The target is a DDE-type integrase/transposase/recombinase from Actinomycetes.

Target sequence: MHDDPMQREFVTPAPNELWFSDITEHWTGEGKLYLCAVKDVFSNRIVDYSIDAQMTSSLAVSALNNAVLRRRDVAGCALHTDRGSPFRSRELQRALTGHRMTGSIGRDGA

Starting antibody Fv, its heavy (H:) and light (L:) chains each numbered sequentially: VH: QVQLVQSGAEVVKPGASVKVSCKASGYTFFGHAIHWVRQAPGQGLEWIGSIIIIIGDTNYAQKFQGRATLTVDTSISTAYMELSRLRSDDTAVYYCTRLSYSKGRVMDVWGKGTTVTVSS VL: DIVMTQTPLSLSVTPGQPASISCKSSQSLLDSNGYSVLSWYLQKPGQSPQSLIYKESNRFSGVPDRFSGSGSGTDFTLKISRVEAEDVGVYYCGQSFGLLSTFGSGTKVEIK

The two are predicted to dock like this:
């Protein structure tokens, strides 16, 4: 996830209004793994995640779809992400629209 | 072969804490979550919590929030469950289990269990 | 939390006869790919649980084909076409959607 000070300064009045998502990479003895996590700003808790050996749009879409399935009622929720390519994909944008969510992309260095 | 090897039986007094270990072998420990499940004598399975090993994120059943603590030591591929302020109704067999993502989030490997007896 | 309601609580079965166990979830268990992520476990007497079925109907390696799972997103069934002595134990349905897991209360299967 991104810098905790930035996340701690966002406040929402209810769950499922603003979610953050980020991808981290982890080296193992058997290769690289990527984790995409979705976090609810209201509670500061991870809603859901995905893990894959490849950093593709499907990694981000899977994490989003998992989080939506867990929370169900998410129409109007905004997903805030960094500028990484999996988050700028057409596939993710279609998934957001399909869930009646909106996307928000952070600035460089944010 | 994939294995989860748990620490031995514990007898503890009410009010104390217990820490159960679960050593993984035969797979990439870092790439899976570990879940903890208990079973009181004659009862069903009760989920305690989980840890996402990559980031150390933990989730607990409401009943155990504030009493259970899940940790890992990735250098020895070992997960731990600590339960504090023990009561007689915490007497149970405690299992660690691995969550498989490739099979749709199923507990595919189970430890043999650790019997914890809370007795005065 | 997703509540898993399992029936019956026990079955006493004549050897060679079929058995059927029902599990109902309080919410749909369909994942983003359209599969129901319901699992079945067996705990034989004196043993830890073992995995039987994943994704509603898929058998784990080594599970006999007399075990079959089916369902419809919230209603699930495990069938044993011909119960054998080695099938004795407690069967649990379970789900691990999101970061939380829940189990049914269990169904004890005995041979009469």
């Amino acid at each position: 996830m991104h810098d905790d000070p930035m996340q701690r300064e966002f406040v929402t009045p209810a769950p499922n209004e603003l979610w953050f998502s980020d991808i981290t990479e982890h080296w193992t003895g058997e290769g690289k793994l990527y984790l995409c996590a979705v976090k609810d700003v209201f509670s500061n808790r991870i809603v859901d995640y995905s893990i894959d050996a490849q950093m593709t749009s499907s990694l981000a879409v899977s994490a989003l779809n998992n989080a939506v399935l867990r929370r169900r009622d998410v129409a109007g929720c905004a997903l805030h992400t960094d500028r990484g390519s999996p988050f700028r994909s057409r596939e993710l944008q279609r998934a957001l629209t399909g869930h009646r969510m909106t996307g928000s992309i952070g600035r460089d260095g944010a | 072969q994939v294995q989860l090897v748990q620490s031995g039986a514990e007898v503890v007094k009410p009010g104390a804490s217990v820490k159960v270990s679960c050593k993984a072998s035969g797979y990439t420990f870092f790439g899976h979550a570990i879940h903890w499940v208990r079973q009181a004598p004659g009862q069903g399975l009760e989920w305690i919590g989980s840890i996402i090993i990559i980031i150390g994120d933990t989730n607990y059943a409401q009943k155990f929030q504030g009493r259970a603590t899940l940790t890992v030591d990735t250098s020895i591929s070992t997960a731990y469950m600590e339960l504090s302020r023990l009561r007689s109704d915490d007497t149970a067999v405690y299992y660690c289990t691995r969550l498989s993502y490739s099979k749709g989030r199923v507990m595919d490997v189970w430890g043999k269990g650790t019997t914890v007896t809370v007795s005065s | 939390d997703i509540v898993m309601t399992q029936t019956p609580l026990s079955l006493s079965v004549t050897p060679g006869q079929p058995a059927s166990i029902s599990c109902k979830s309080s919410q749909s268990l369909l994942d983003s790919n359209g599969y129901s992520v319901l699992s079945w476990y067996l705990q034989k007497p004196g043993q830890s649980p073992q995995s039987l079925i994943y994704k509603e109907s898929n058998r784990f390696s080594g599970v006999p084909d007399r075990f079959s799972g089916s369902g419809s997103g919230t209603d699930f069934t495990l069938k044993i076409s011909r119960v054998e002595a080695e099938d004795v134990g407690v069967y649990y349905c379970g789900q691990s959607f999101g970061l939380l897991s829940t189990f049914g209360s269990g169904t004890k299967v005995e041979i009469k």

Every structure here is a prediction, and each verdict on binding is computed from those structures rather than measured.

The first round makes H:Tyr101Leu in CDR-H3, and owing to this mutation the complex is predicted to strengthen. The tyrosine hydrogen-bonds to target Tyr49 and lies against both that ring and target Ile51. Leucine keeps only the Ile51 contact, and H:Ile55 loses touch with target Leu35. A compact aliphatic side chain may suit this hydrophobic strand, though the lost contacts alone cannot explain a gain. The variant becomes the incumbent.

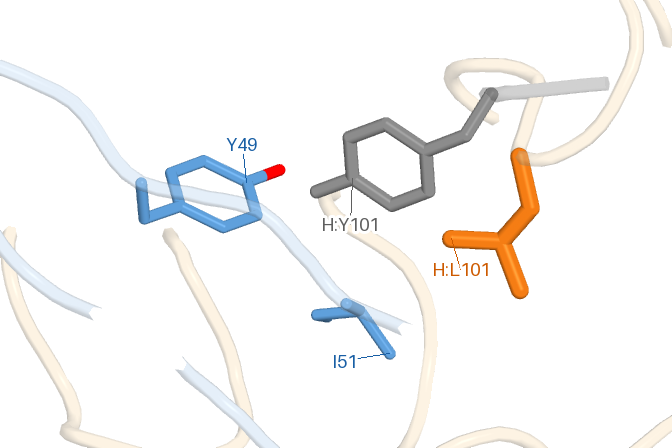
H:Tyr101Leu beside target Tyr49 and Ile51, with the old side chain in gray, the new one in orange and target residues in blue. Dashes in these pictures mark polar contacts in a single prediction; a bond that most other predictions lack is treated as absent in the text.

Basically, H:Ala33Thr in CDR-H1 pushes predicted binding nowhere. Alanine only grazes target Tyr49, whereas threonine brings a hydroxyl and forms a hydrogen bond with it. The new bond may merely repay the cost of taking a polar group out of water. Alanine stays.

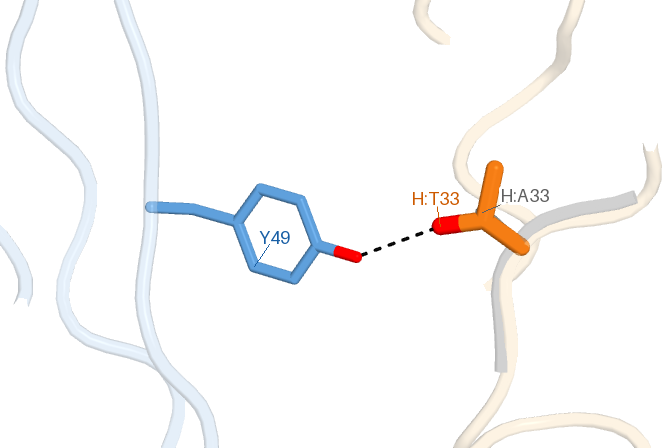
H:Ala33Thr with target Tyr49.

H:Asp57Leu, in CDR-H2, weakens predicted binding by a large margin. The aspartate rests against target Ile46, which might seem to invite a hydrophobic partner, but with leucine the complex has no reliable modelled arrangement, so its contacts cannot be read. One possibility is that the negative charge matters near target Arg45. The incumbent stands.

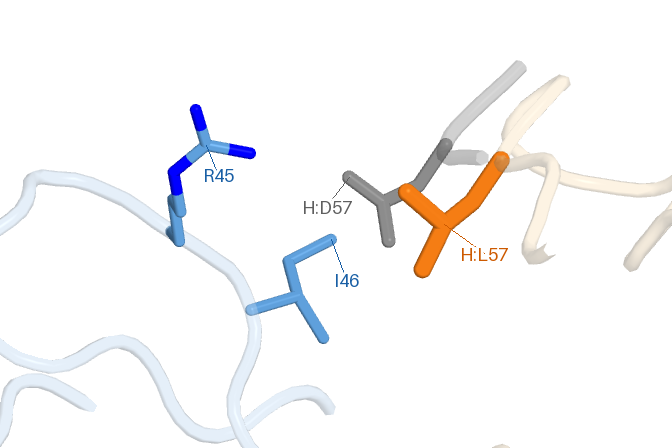
H:Asp57Leu with target Arg45 and Ile46.

Under H:Asp57Glu, modelled binding to the target is essentially unaffected. The longer side chain only brushes target Ile46, while H:Ile55 regains its contact with target Leu35. Since both acids serve and leucine does not, charge or polarity appears to count for more here than close packing on Ile46. Aspartate is retained.

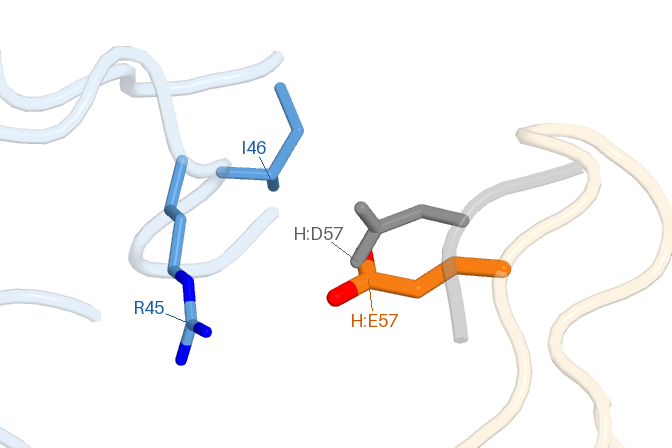
H:Asp57Glu with target Arg45 and Ile46.

Bottom line on L:Ser32Tyr in CDR-L1: improved binding is predicted. Serine offers a hydrogen bond to target Asn65. Tyrosine trades that for packing across the helical residues Asn65, Val68, Leu69 and His99 of the target, and H:Ile55 again meets target Leu35. The broad ring plausibly covers a partly hydrophobic surface that serine is too small to reach. This variant takes over as incumbent.

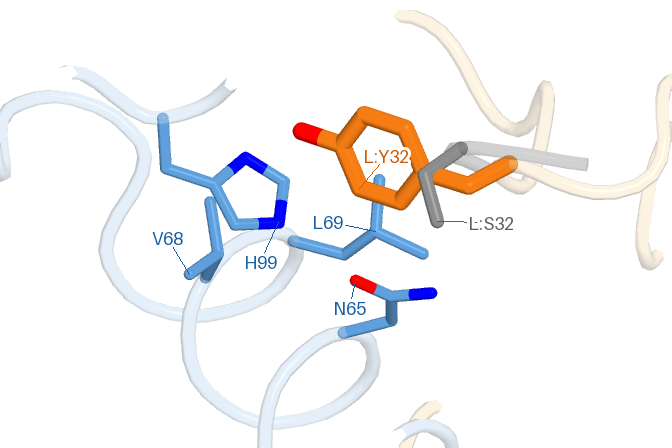
L:Ser32Tyr with target Asn65, Val68, Leu69 and His99.

Benchmarked against the incumbent, the H:Ser100Asp variant ranks lower for predicted binding. Neither residue at this CDR-H3 position makes a lasting contact with the target, so the contacts offer no explanation. An added charge could disturb the loop, but that is conjecture. Serine remains.

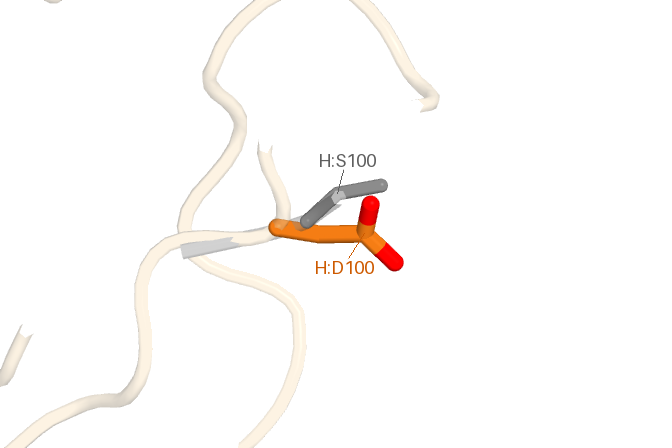
H:Ser100Asp, with no target residue near enough to be drawn.

Owing to H:Arg105His, also in CDR-H3, the modelled complex weakens. Arginine forms a salt bridge with target Asp48 and a hydrogen bond to the backbone of target Tyr49. Histidine, shorter and mostly uncharged, makes neither and only skims target Asn66. Elsewhere, H:Phe30 parts from target His26, and L:Leu99 from target Arg70. Arginine's reach and charge seem to anchor the loop to this strand, and it is kept.

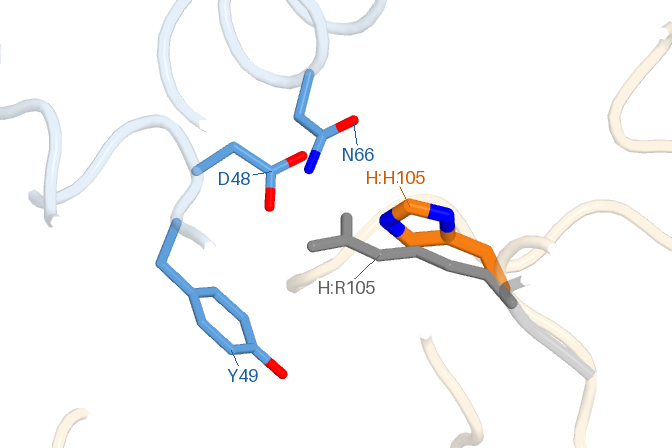
H:Arg105His with target Asp48, Tyr49 and Asn66.

Basically, L:Tyr32Leu pushes predicted binding downward. Leucine still reaches target Asn65 and His99 but gives up Val68 and Leu69, the aliphatic part of the patch. With both serine and leucine trailing tyrosine, the position appears to need the breadth of a ring, and hydrophobicity alone falls short. The incumbent keeps its tyrosine.

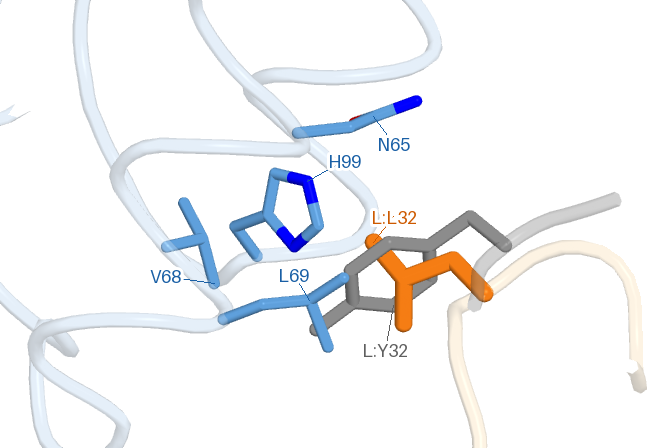
L:Tyr32Leu with target Asn65, Val68, Leu69 and His99.

H:Phe30Leu, in CDR-H1, improves binding in the prediction. Phenylalanine sits against target His26 and Thr28, and leucine against Thr28 alone. The smaller side chain may settle more easily where the target's strand gives way to a loop, although the contacts do not show why. The mutation joins the incumbent.

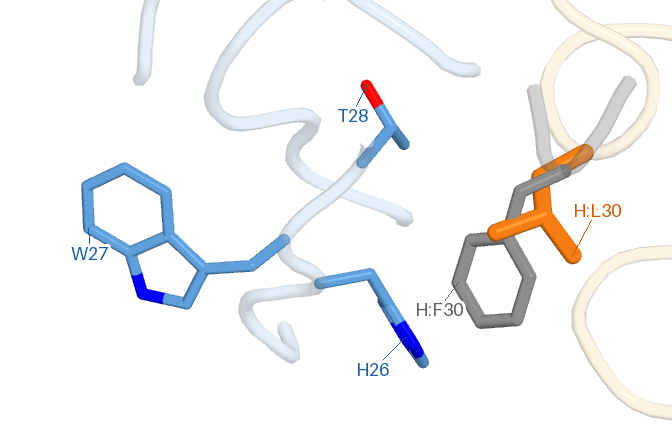
H:Phe30Leu with target His26, Trp27 and Thr28.

Under H:Leu30Asp, binding to the target is expected to be worse. Aspartate touches target Thr28 just as leucine does, so the difference probably lies in chemistry: a carboxylate is costly to shield from water without a compensating partner. Of the residues tried here, the mid-sized nonpolar one fares best, and leucine stays.

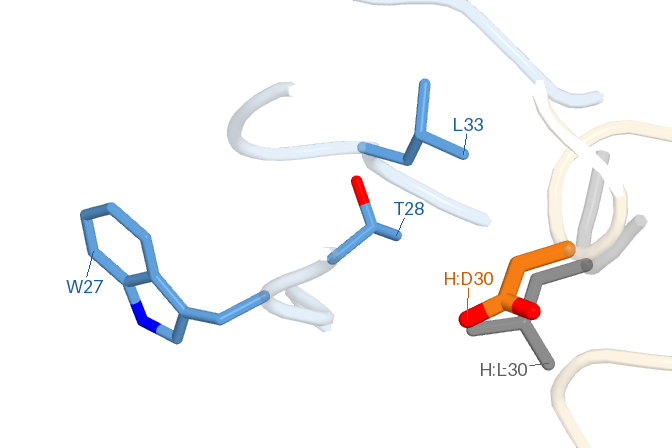
H:Leu30Asp with target Trp27, Thr28 and Leu33.

Bottom line on H:Thr58Ile in CDR-H2: poorer computed binding. Both residues hydrogen-bond to target Arg45 through their own backbone, and L:Leu99 even gains a contact with target Ile46. The contacts leave the decline unexplained, though threonine's hydroxyl may help the antibody hold its local shape. The mutation is dropped.

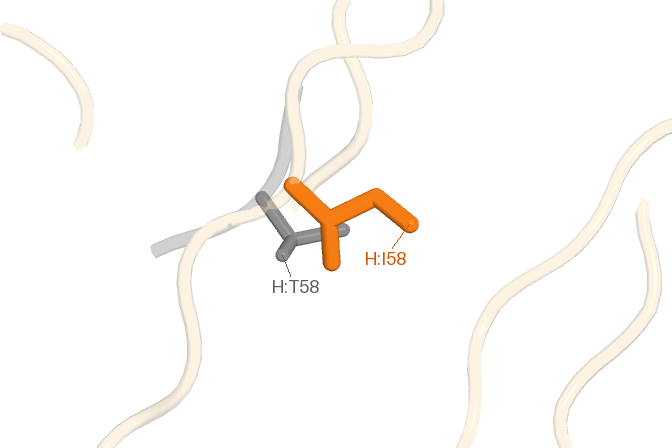
H:Thr58Ile, shown without target residues because none lies close enough.

Benchmarked against the incumbent, the L:Phe97Ile variant ranks higher for predicted binding. Either side chain at this CDR-L3 position leans on target Leu69. With isoleucine, L:Leu100 also comes against target Arg70, while H:Asn59 loses a hydrogen bond to target Arg45. Removing the ring may let the loop sit closer to the helix while preserving the hydrophobic contact. This is the new incumbent.

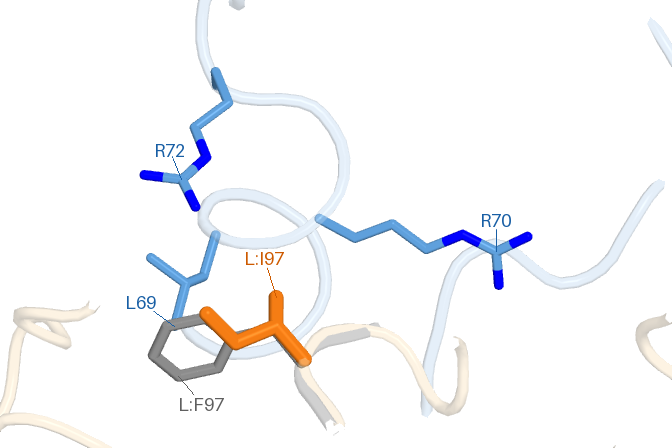
L:Phe97Ile with target Leu69, Arg70 and Arg72.

With L:Leu30Phe in CDR-L1, the predicted complex stays much as before. Leucine and phenylalanine alike make only glancing contact with target Leu69, and the packing that neighboring L:Asp31 gains on that residue brings no clear benefit. The position seems too peripheral for extra bulk to matter, and leucine is retained.

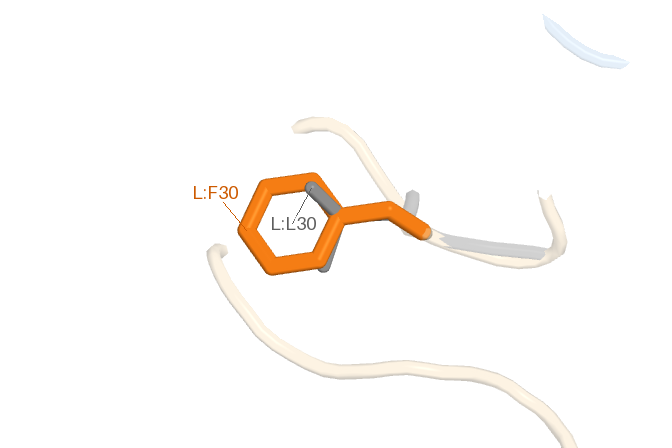
L:Leu30Phe, with no target residue within drawing range.

Basically, L:Gly98Met in CDR-L3 pushes modelled binding downward. Glycine's backbone hydrogen-bonds to target Arg70. Methionine loses that bond and lays its nonpolar side chain against target Asp48, the salt-bridge partner of H:Arg105. Glycine's small size and flexibility probably allow the backbone its close approach, and the incumbent is unchanged.

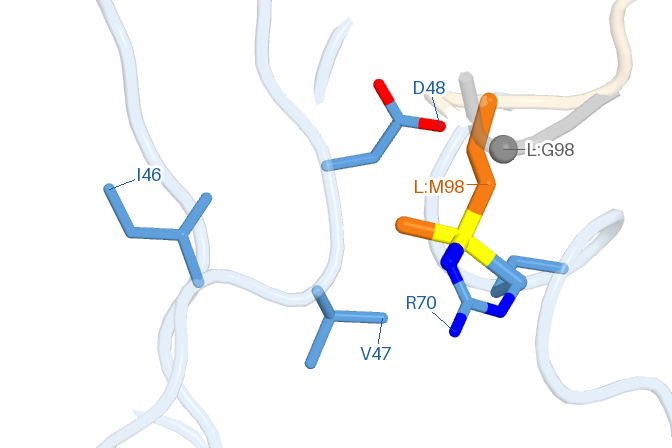
L:Gly98Met with target Ile46, Val47, Asp48 and Arg70.

The best design overall carries H:Tyr101Leu, L:Ser32Tyr, H:Phe30Leu and L:Phe97Ile. It ranks far above the starting antibody for predicted binding, and its interface is modelled with confidence.

Final sequence: VH: QVQLVQSGAEVVKPGASVKVSCKASGYTFLGHAIHWVRQAPGQGLEWIGSIIIIIGDTNYAQKFQGRATLTVDTSISTAYMELSRLRSDDTAVYYCTRLSLSKGRVMDVWGKGTTVTVSS VL: DIVMTQTPLSLSVTPGQPASISCKSSQSLLDYNGYSVLSWYLQKPGQSPQSLIYKESNRFSGVPDRFSGSGSGTDFTLKISRVEAEDVGVYYCGQSIGLLSTFGSGTKVEIK

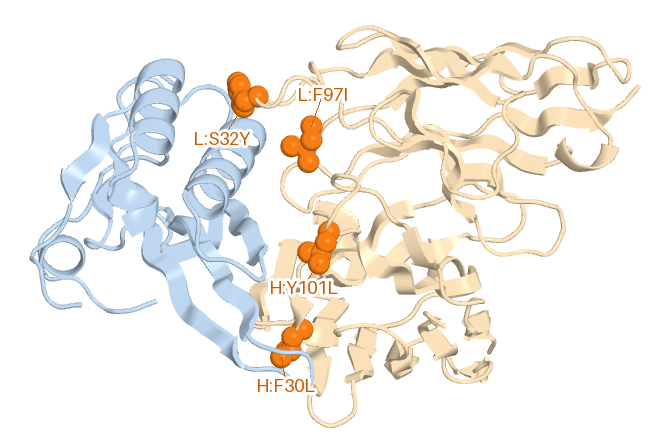
The whole final complex, with the target in pale blue, the binder in pale orange and side chains that differ from the start as orange spheres.

On the target's strands, the predictions favor aliphatic packing around a charged anchor. H:Arg105 pairs with target Asp48 and the backbone of Tyr49, while H:Ile52 and L:Leu99 flank the Tyr49 side chain. H:Ile54 covers target His26, Leu33, Leu35 and Ile51, with H:Ile55 joining it on Leu35. Leucine is preferred to phenylalanine at H:30, against target Thr28, and to tyrosine at H:101, although H:Leu101 is not among the final contacts. An acid suits H:57 beside target Ile46.

On the helical side, they favor a broad aromatic ring at L:32, spanning target Asn65, Val68, Leu69 and His99, and a compact hydrophobe at L:97 against Leu69. Target Arg70 takes packing from L:Leu100 and hydrogen bonds from H:Asn59 and the L:Gly98 backbone. Further hydrogen bonds join H:Thr28 to target Glu30, H:Thr58 to target Arg45, and L:Gln27 and L:Ser28 to target Arg72.

The predictions argue most strongly against leucine in place of the acid at H:57. They also disfavor aspartate at H:30 or H:100, histidine at H:105, isoleucine at H:58, a smaller side chain at L:32 and bulk at L:98.